# Fitting a nanobody to a bacterial glycosyltransferase-like protein

This site poses a mixed chemical problem: charged side chains lie among aliphatic and aromatic ones, across loops and helices. A binder must cover the greasy surfaces without stranding polar groups away from water. The target is a bacterial glycosyltransferase 2-like domain-containing protein.

Target sequence: MKIDIIIPVYNESLYIEAFLNDLLREKTSLNSIRKIIIVDDGSKDSTKDIIKNFKDNKIVLISYSVNQGKGYAMRIGLERAKKFQADGVIFIDGDGQHNPKHLAKLIKSLENNSLIFGFRKLTKNTPYFRRLGNIIIKYLFRTFFNIKRHDLLCGFMAIRSELFSKIVWESNDYGVEVEISAIVAKKRISFKEILIDTLYLDAKKGVSLIKAFFIFLKIPYWYFKYNENNQ

Starting nanobody: QVQLVESGGGLVQAGGSLRLSCAASGFDVRYADTHWYRQAPGKEREWVAAISNGGGLTHYADSVKGRFTISRDNAKNTVYLQMNSLKPEDTAVYYCNVILRGLGGMNDEYWGQGTQVTVSS

All structures and outcomes here come from computational predictions of the interface, not from measurements. Each candidate is compared with the template, the best design so far. Mutations are always in the binder, whose binding loops are CDR1, CDR2 and CDR3. Numbering runs sequentially along each chain, without an antibody scheme.

## Glycine 104 to lysine

Q: What does a long, positive side chain do here in CDR3?

A: Computed binding drops sharply. Gly104 makes a backbone-to-backbone hydrogen bond with target Leu153, whereas the lysine candidate cannot be placed reliably. The loop may need glycine's small size or flexibility.

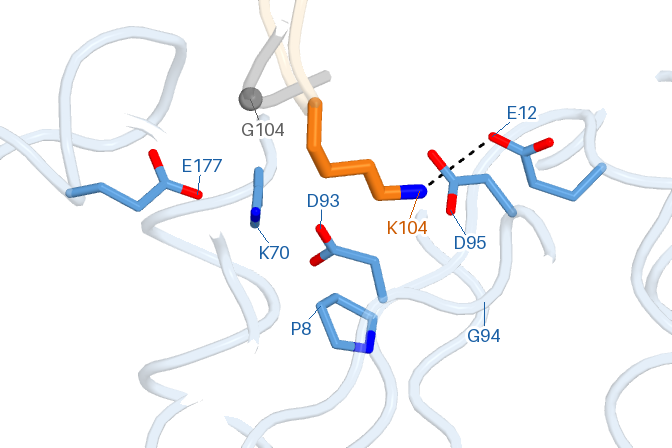
Glycine 104 (gray) to lysine (orange), with target residues in blue, including Glu12, Asp93 and Asp95. In every panel, a dashed line is a polar contact in that particular model; a bond that most other predictions lack is treated as absent in the text.

## Glycine 102 to lysine, glycine 104 to serine, glycine 105 to methionine, asparagine 107 to aspartate

Q: How do these CDR3 mutations fare together?

A: They are expected to hurt badly. In the template, the backbones of Gly104, Gly105 and Asn107 hydrogen-bond to target Leu153, Tyr174 and Lys211, respectively. No dependable complex emerges afterward, perhaps through crowding, though no single mutation can be blamed.

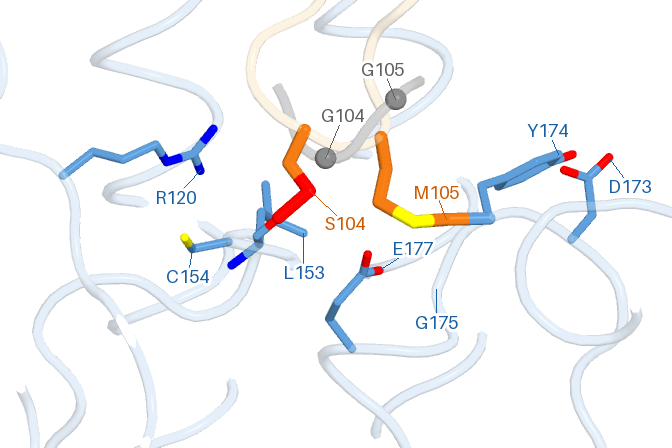
Glycine 104 to serine and glycine 105 to methionine, near target Leu153 and Tyr174.

## Arginine 101 to glutamine

Q: What follows when this CDR3 position becomes neutral?

A: The candidate is predicted to bind far more weakly. Arg101 forms a salt bridge with target Glu12 and rests against target Tyr15. Glutamine leaves the binder's placement uncertain, suggesting that the charge pair is an anchor.

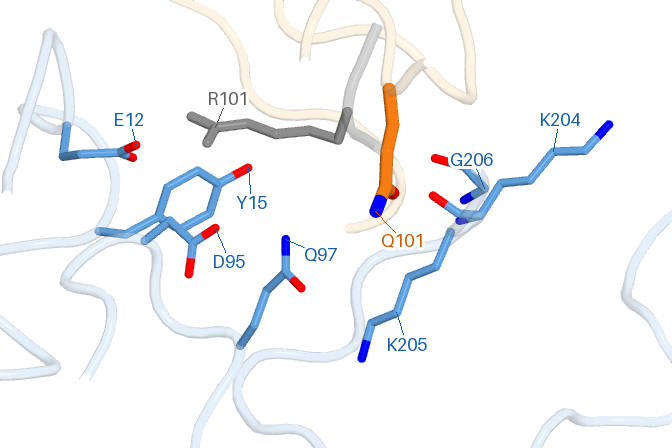
Arginine 101 to glutamine, overlaid on the template's pose, with target Glu12, Tyr15 and Asp95.

## Asparagine 53 to aspartate, glycine 54 to asparagine, glycine 55 to arginine, leucine 103 to glycine

Q: What if CDR2 gains side chains while CDR3 sheds one?

A: Computed binding goes up, and this candidate becomes the template. Arg55 lies against target Tyr15, where glycine had no lasting contact, while Asp53 and Asn54 engage little. Gly103 gives up leucine's contacts with target Leu153, Gly206 and Val207. The individual contributions cannot be separated here.

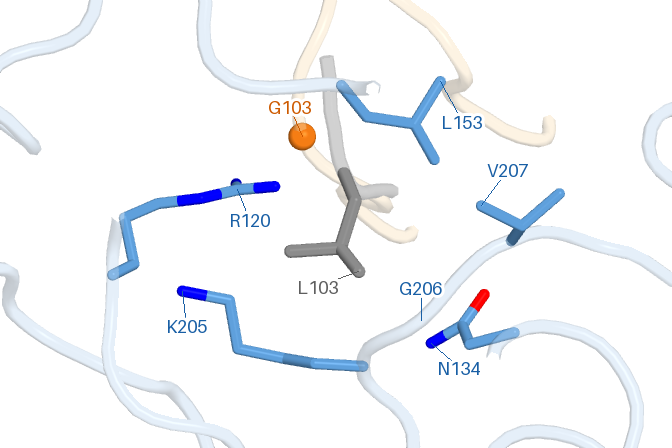
Leucine 103 to glycine, with target Arg120, Leu153, Gly206 and Val207.

## Arginine 55 to glycine

Q: What happens when only this CDR2 mutation is reversed?

A: The reversal underperforms in silico, so arginine stays. Position 55 loses target Tyr15, and binder Ser52 loses target Leu14. This supports a contribution from Arg55 itself to the preceding gain.

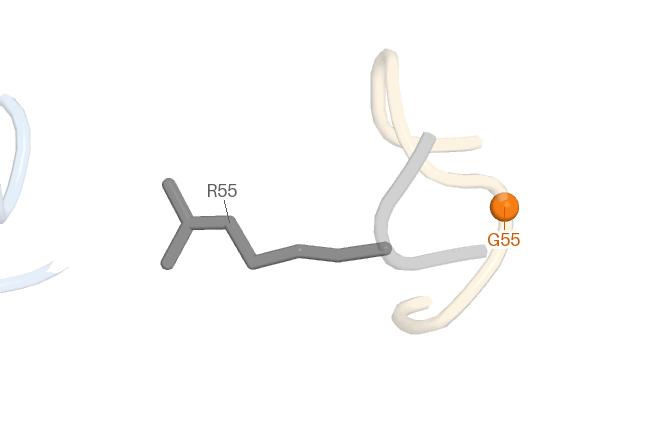
Arginine 55 to glycine, with the template overlaid on the candidate's pose.

## Alanine 50 to methionine

Q: How does a longer hydrophobic side chain fare here in CDR2?

A: It is predicted to destabilize the complex severely. Ala50 sits against target Leu14, and the methionine candidate finds no convincing arrangement. There may be room for little more than a methyl group.

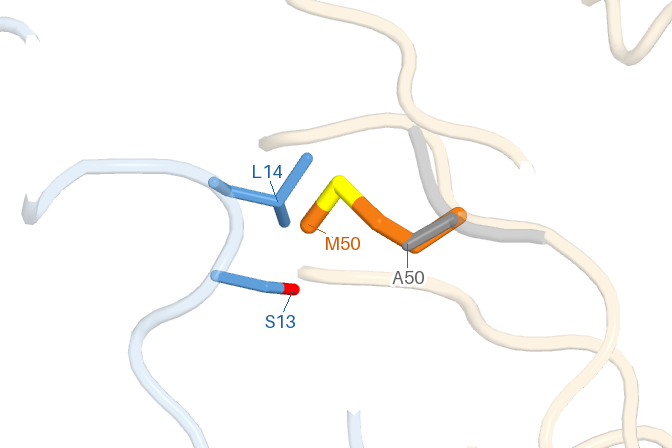
Alanine 50 to methionine, overlaid on the template's pose, beside target Ser13 and Leu14.

## Arginine 55 to lysine

Q: What comes of exchanging one positive side chain for another?

A: Computed binding goes down. Lysine meets target Tyr200 in place of Tyr15. Charge alone seems insufficient, and arginine's flat guanidinium group may suit the tyrosine ring better.

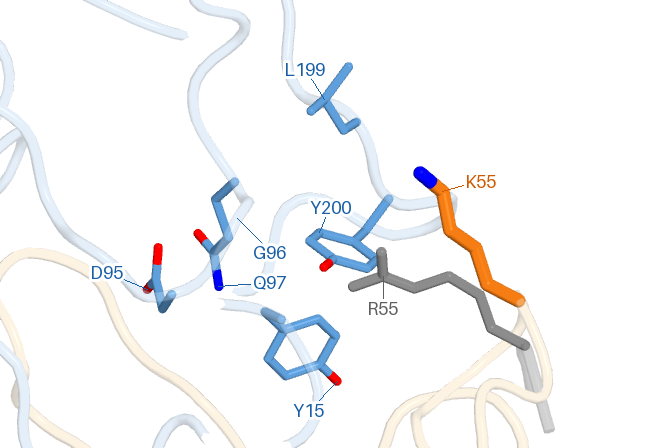
Arginine 55 to lysine, with target Tyr15 and Tyr200.

## Alanine 50 to phenylalanine, leucine 57 to isoleucine, methionine 106 to asparagine, aspartate 108 to glutamate

Q: How does this combination across CDR2 and CDR3 perform?

A: It underperforms heavily in silico and yields no trustworthy placement. Phenylalanine may crowd target Leu14, while asparagine is a short, polar substitute for Met106 against target Tyr174, Val207 and Ile215. Neither explanation is tested separately.

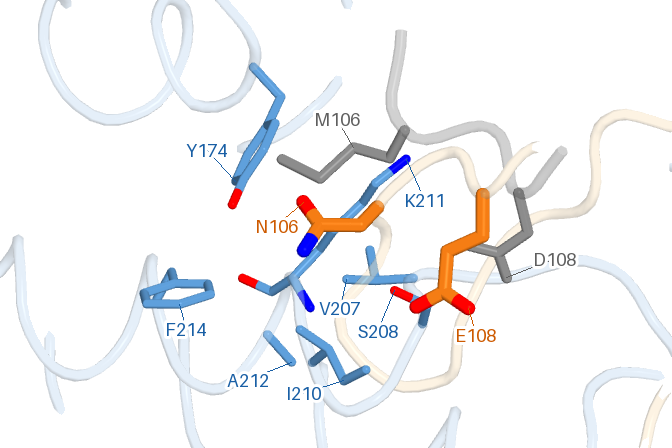
Methionine 106 to asparagine and aspartate 108 to glutamate, overlaid on the template's pose, near target Tyr174, Val207 and Lys211.

## Tyrosine 31 to tryptophan

Q: What does a larger ring do in CDR1?

A: Computed binding is essentially unchanged, and the template keeps tyrosine. Contact shifts from target Asp202 to neighboring Ala203, suggesting that either ring can be accommodated.

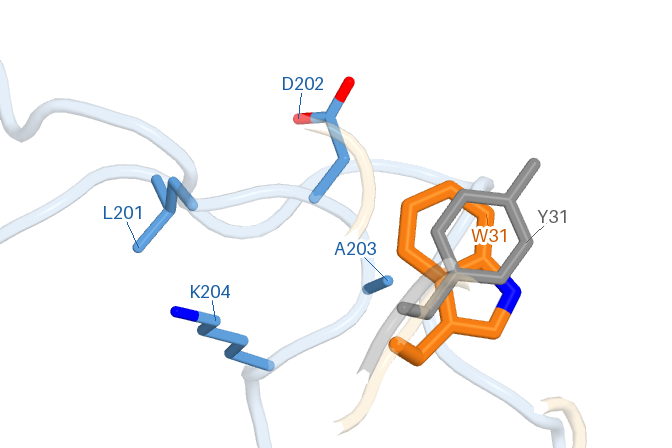
Tyrosine 31 to tryptophan, beside target Asp202 and Ala203.

## Glycine 26 to lysine, serine 52 to asparagine, arginine 55 to methionine, glycine 102 to serine

Q: What happens when all three loops change?

A: Much weaker binding is predicted. The template's Ser52 and Arg55 both touch target Tyr15, Gly102 grazes target Gly206 and Val207, and Gly26 has no persistent partner. The candidate's geometry is too uncertain to reveal the cause.

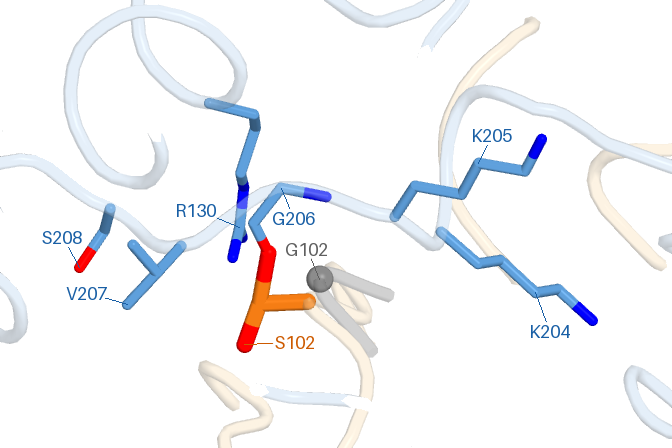
Glycine 102 to serine, near target Lys204, Gly206 and Val207.

## Aspartate 108 to asparagine

Q: How does an amide compare with this CDR3 carboxylate?

A: The swap is expected to hurt. Asp108 forms salt bridges with target Arg130 and Lys211 and a hydrogen bond with target Ser208. Asparagine only brushes the latter two despite its similar size, which points to the lost charge.

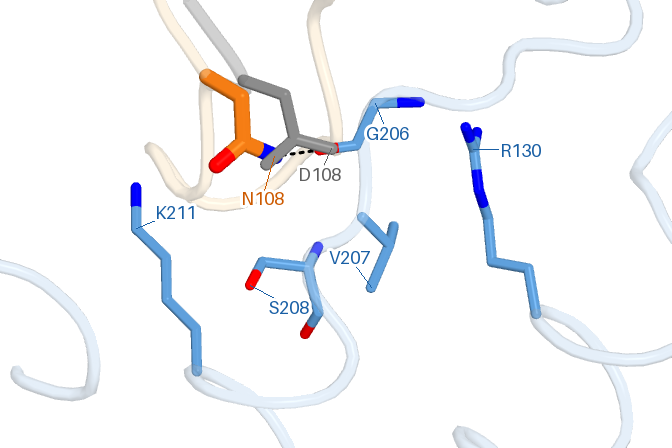
Aspartate 108 to asparagine, with target Arg130, Ser208 and Lys211.

## Histidine 59 to glutamine

Q: What if a flexible amide replaces this CDR2 ring?

A: The candidate is predicted to bind more tightly and becomes the template. His59 touches target Ser13 and Ile50, while glutamine keeps the serine and trades the isoleucine for target Leu14. Its flexibility may allow a closer fit along that loop.

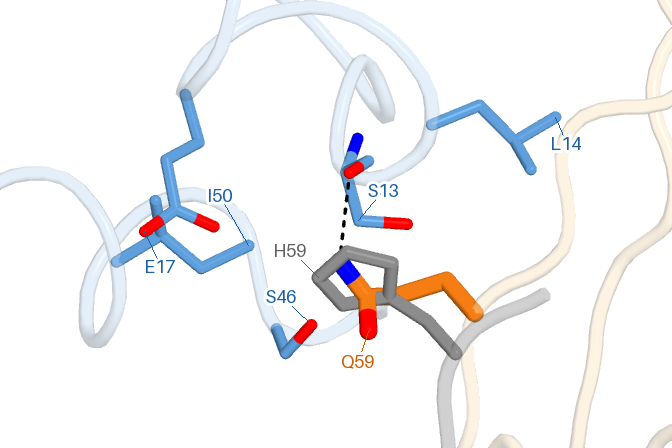
Histidine 59 to glutamine, with target Ser13, Leu14 and Ile50.

## Serine 52 to glutamate

Q: What is the effect of a negative charge here in CDR2?

A: Computed binding falls steeply. Ser52 nestles against target Leu14 and Tyr15, and with glutamate no credible complex is found. A longer, charged group probably suits this largely nonpolar patch poorly.

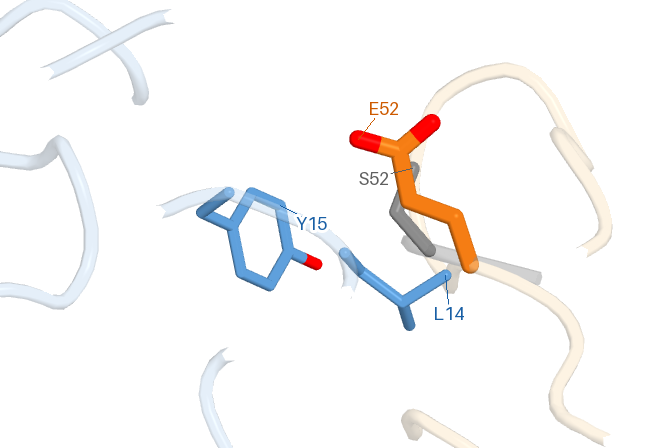
Serine 52 to glutamate, beside target Leu14 and Tyr15.

## Aspartate 108 to asparagine, alongside Gln59

Q: How does this mutation behave in the updated template?

A: It again underperforms in silico. Asparagine touches target Ser208 but loses the hydrogen bond and salt bridges, and binder Tyr31 loses target Ala203. The repeat strengthens the case for a negative charge.

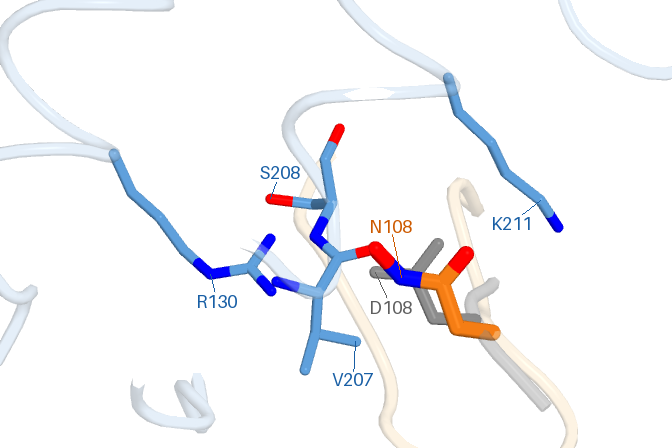
Aspartate 108 to asparagine, among target Arg130, Val207, Ser208 and Lys211.

## Aspartate 53 to leucine, arginine 55 to leucine, leucine 100 to isoleucine, aspartate 108 to proline

Q: How does a more hydrophobic surface fare?

A: It is predicted to destabilize the complex greatly, leaving no reliable arrangement. The mutations remove the charges of Asp108 and Asp53, the latter now paired with target Lys204, and replace Arg55 beside target Tyr15 and Tyr200. Proline might also distort CDR3, but these effects are entangled.

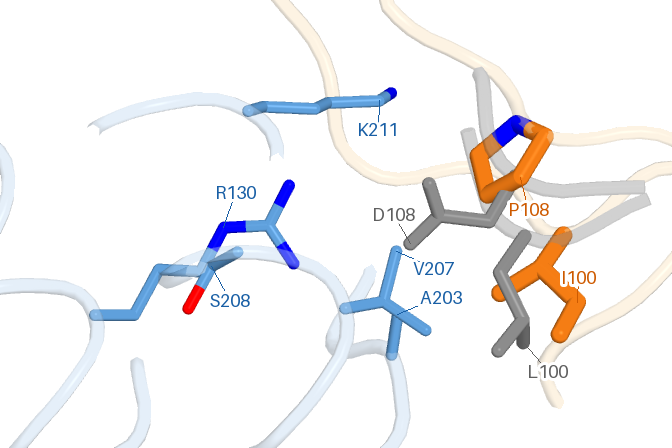
Aspartate 108 to proline and leucine 100 to isoleucine, overlaid on the template's pose, near target Arg130 and Lys211.

## Threonine 58 to glycine

Q: What does removing this CDR2 side chain do?

A: Predicted binding weakens. Either residue only skims target Leu14, so local contacts do not explain the result. Binder Tyr31 loses target Ala203, possibly because a looser CDR2 shifts the binder.

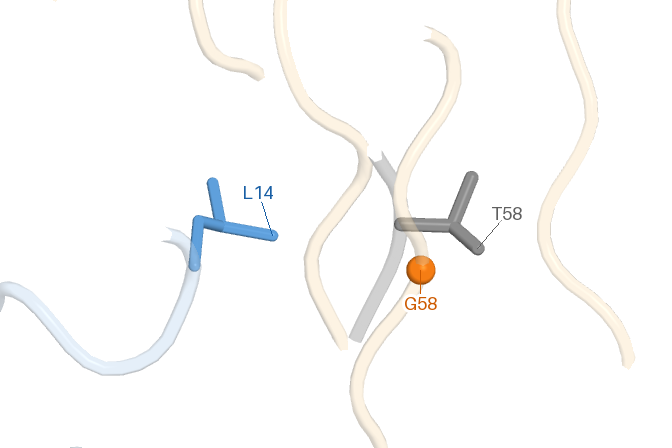
Threonine 58 to glycine, near target Leu14.

## Glycine 105 to serine

Q: What does a small hydroxyl side chain do here in CDR3?

A: It outperforms the template in silico and is kept. Gly105 only grazes target Lys70 and Tyr174. Serine settles against them and hydrogen-bonds to target Glu177 and the backbone of target Gly175, while its own backbone also bonds to that glutamate. Binder Asp108 gains packing against target Lys211. Serine seems to fill a small polar niche.

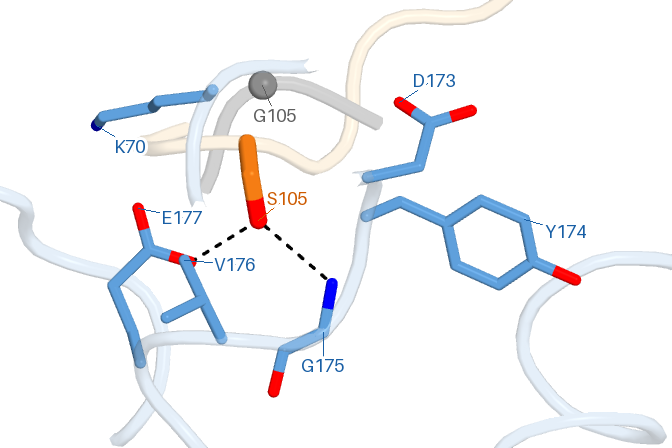
Glycine 105 to serine, with target Lys70, Tyr174, Gly175 and Glu177.

## The resulting design

The best design is predicted to bind far more tightly than the start. It carries asparagine 53 to aspartate, glycine 54 to asparagine, glycine 55 to arginine, histidine 59 to glutamine, leucine 103 to glycine and glycine 105 to serine.

Final sequence: QVQLVESGGGLVQAGGSLRLSCAASGFDVRYADTHWYRQAPGKEREWVAAISDNRGLTQYADSVKGRFTISRDNAKNTVYLQMNSLKPEDTAVYYCNVILRGGGSMNDEYWGQGTQVTVSS

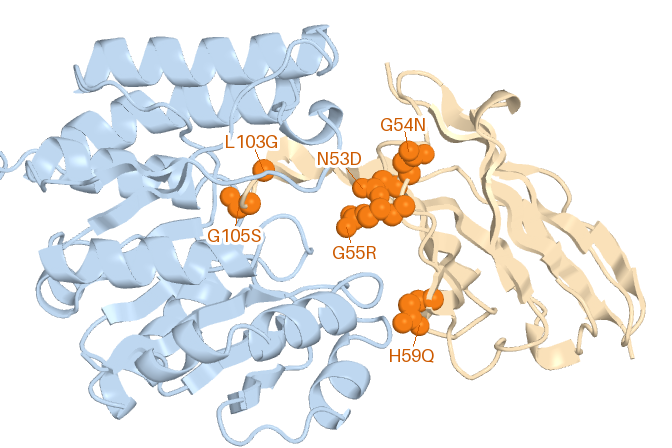
The final complex, with the target pale blue, the binder pale orange and side chains that differ from the start as orange spheres.

## What this target wants from a binder

Around target Leu14 and Tyr15, the predictions favor small residues at binder positions 50 and 52, alongside the retained Asp33 and Leu57. They prefer arginine at 55, which in the final model hydrogen-bonds to target Tyr15 and Tyr200, and glutamine at 59, which bonds to the backbone of target Ser13.

In CDR3, they favor complementary charges: Arg101 for target Glu12 and Asp95, and Asp108 for target Arg130 and Lys211. Between these, Gly104 pairs with the target backbone and Ser105 supplies a compact hydroxyl. Met106 covers a hydrophobic patch, although it is never mutated alone.

The predictions argue against bulk at binder position 50, long charged side chains at 52 or 104, neutral amides at 101 or 108, and glycine at 55 or 58.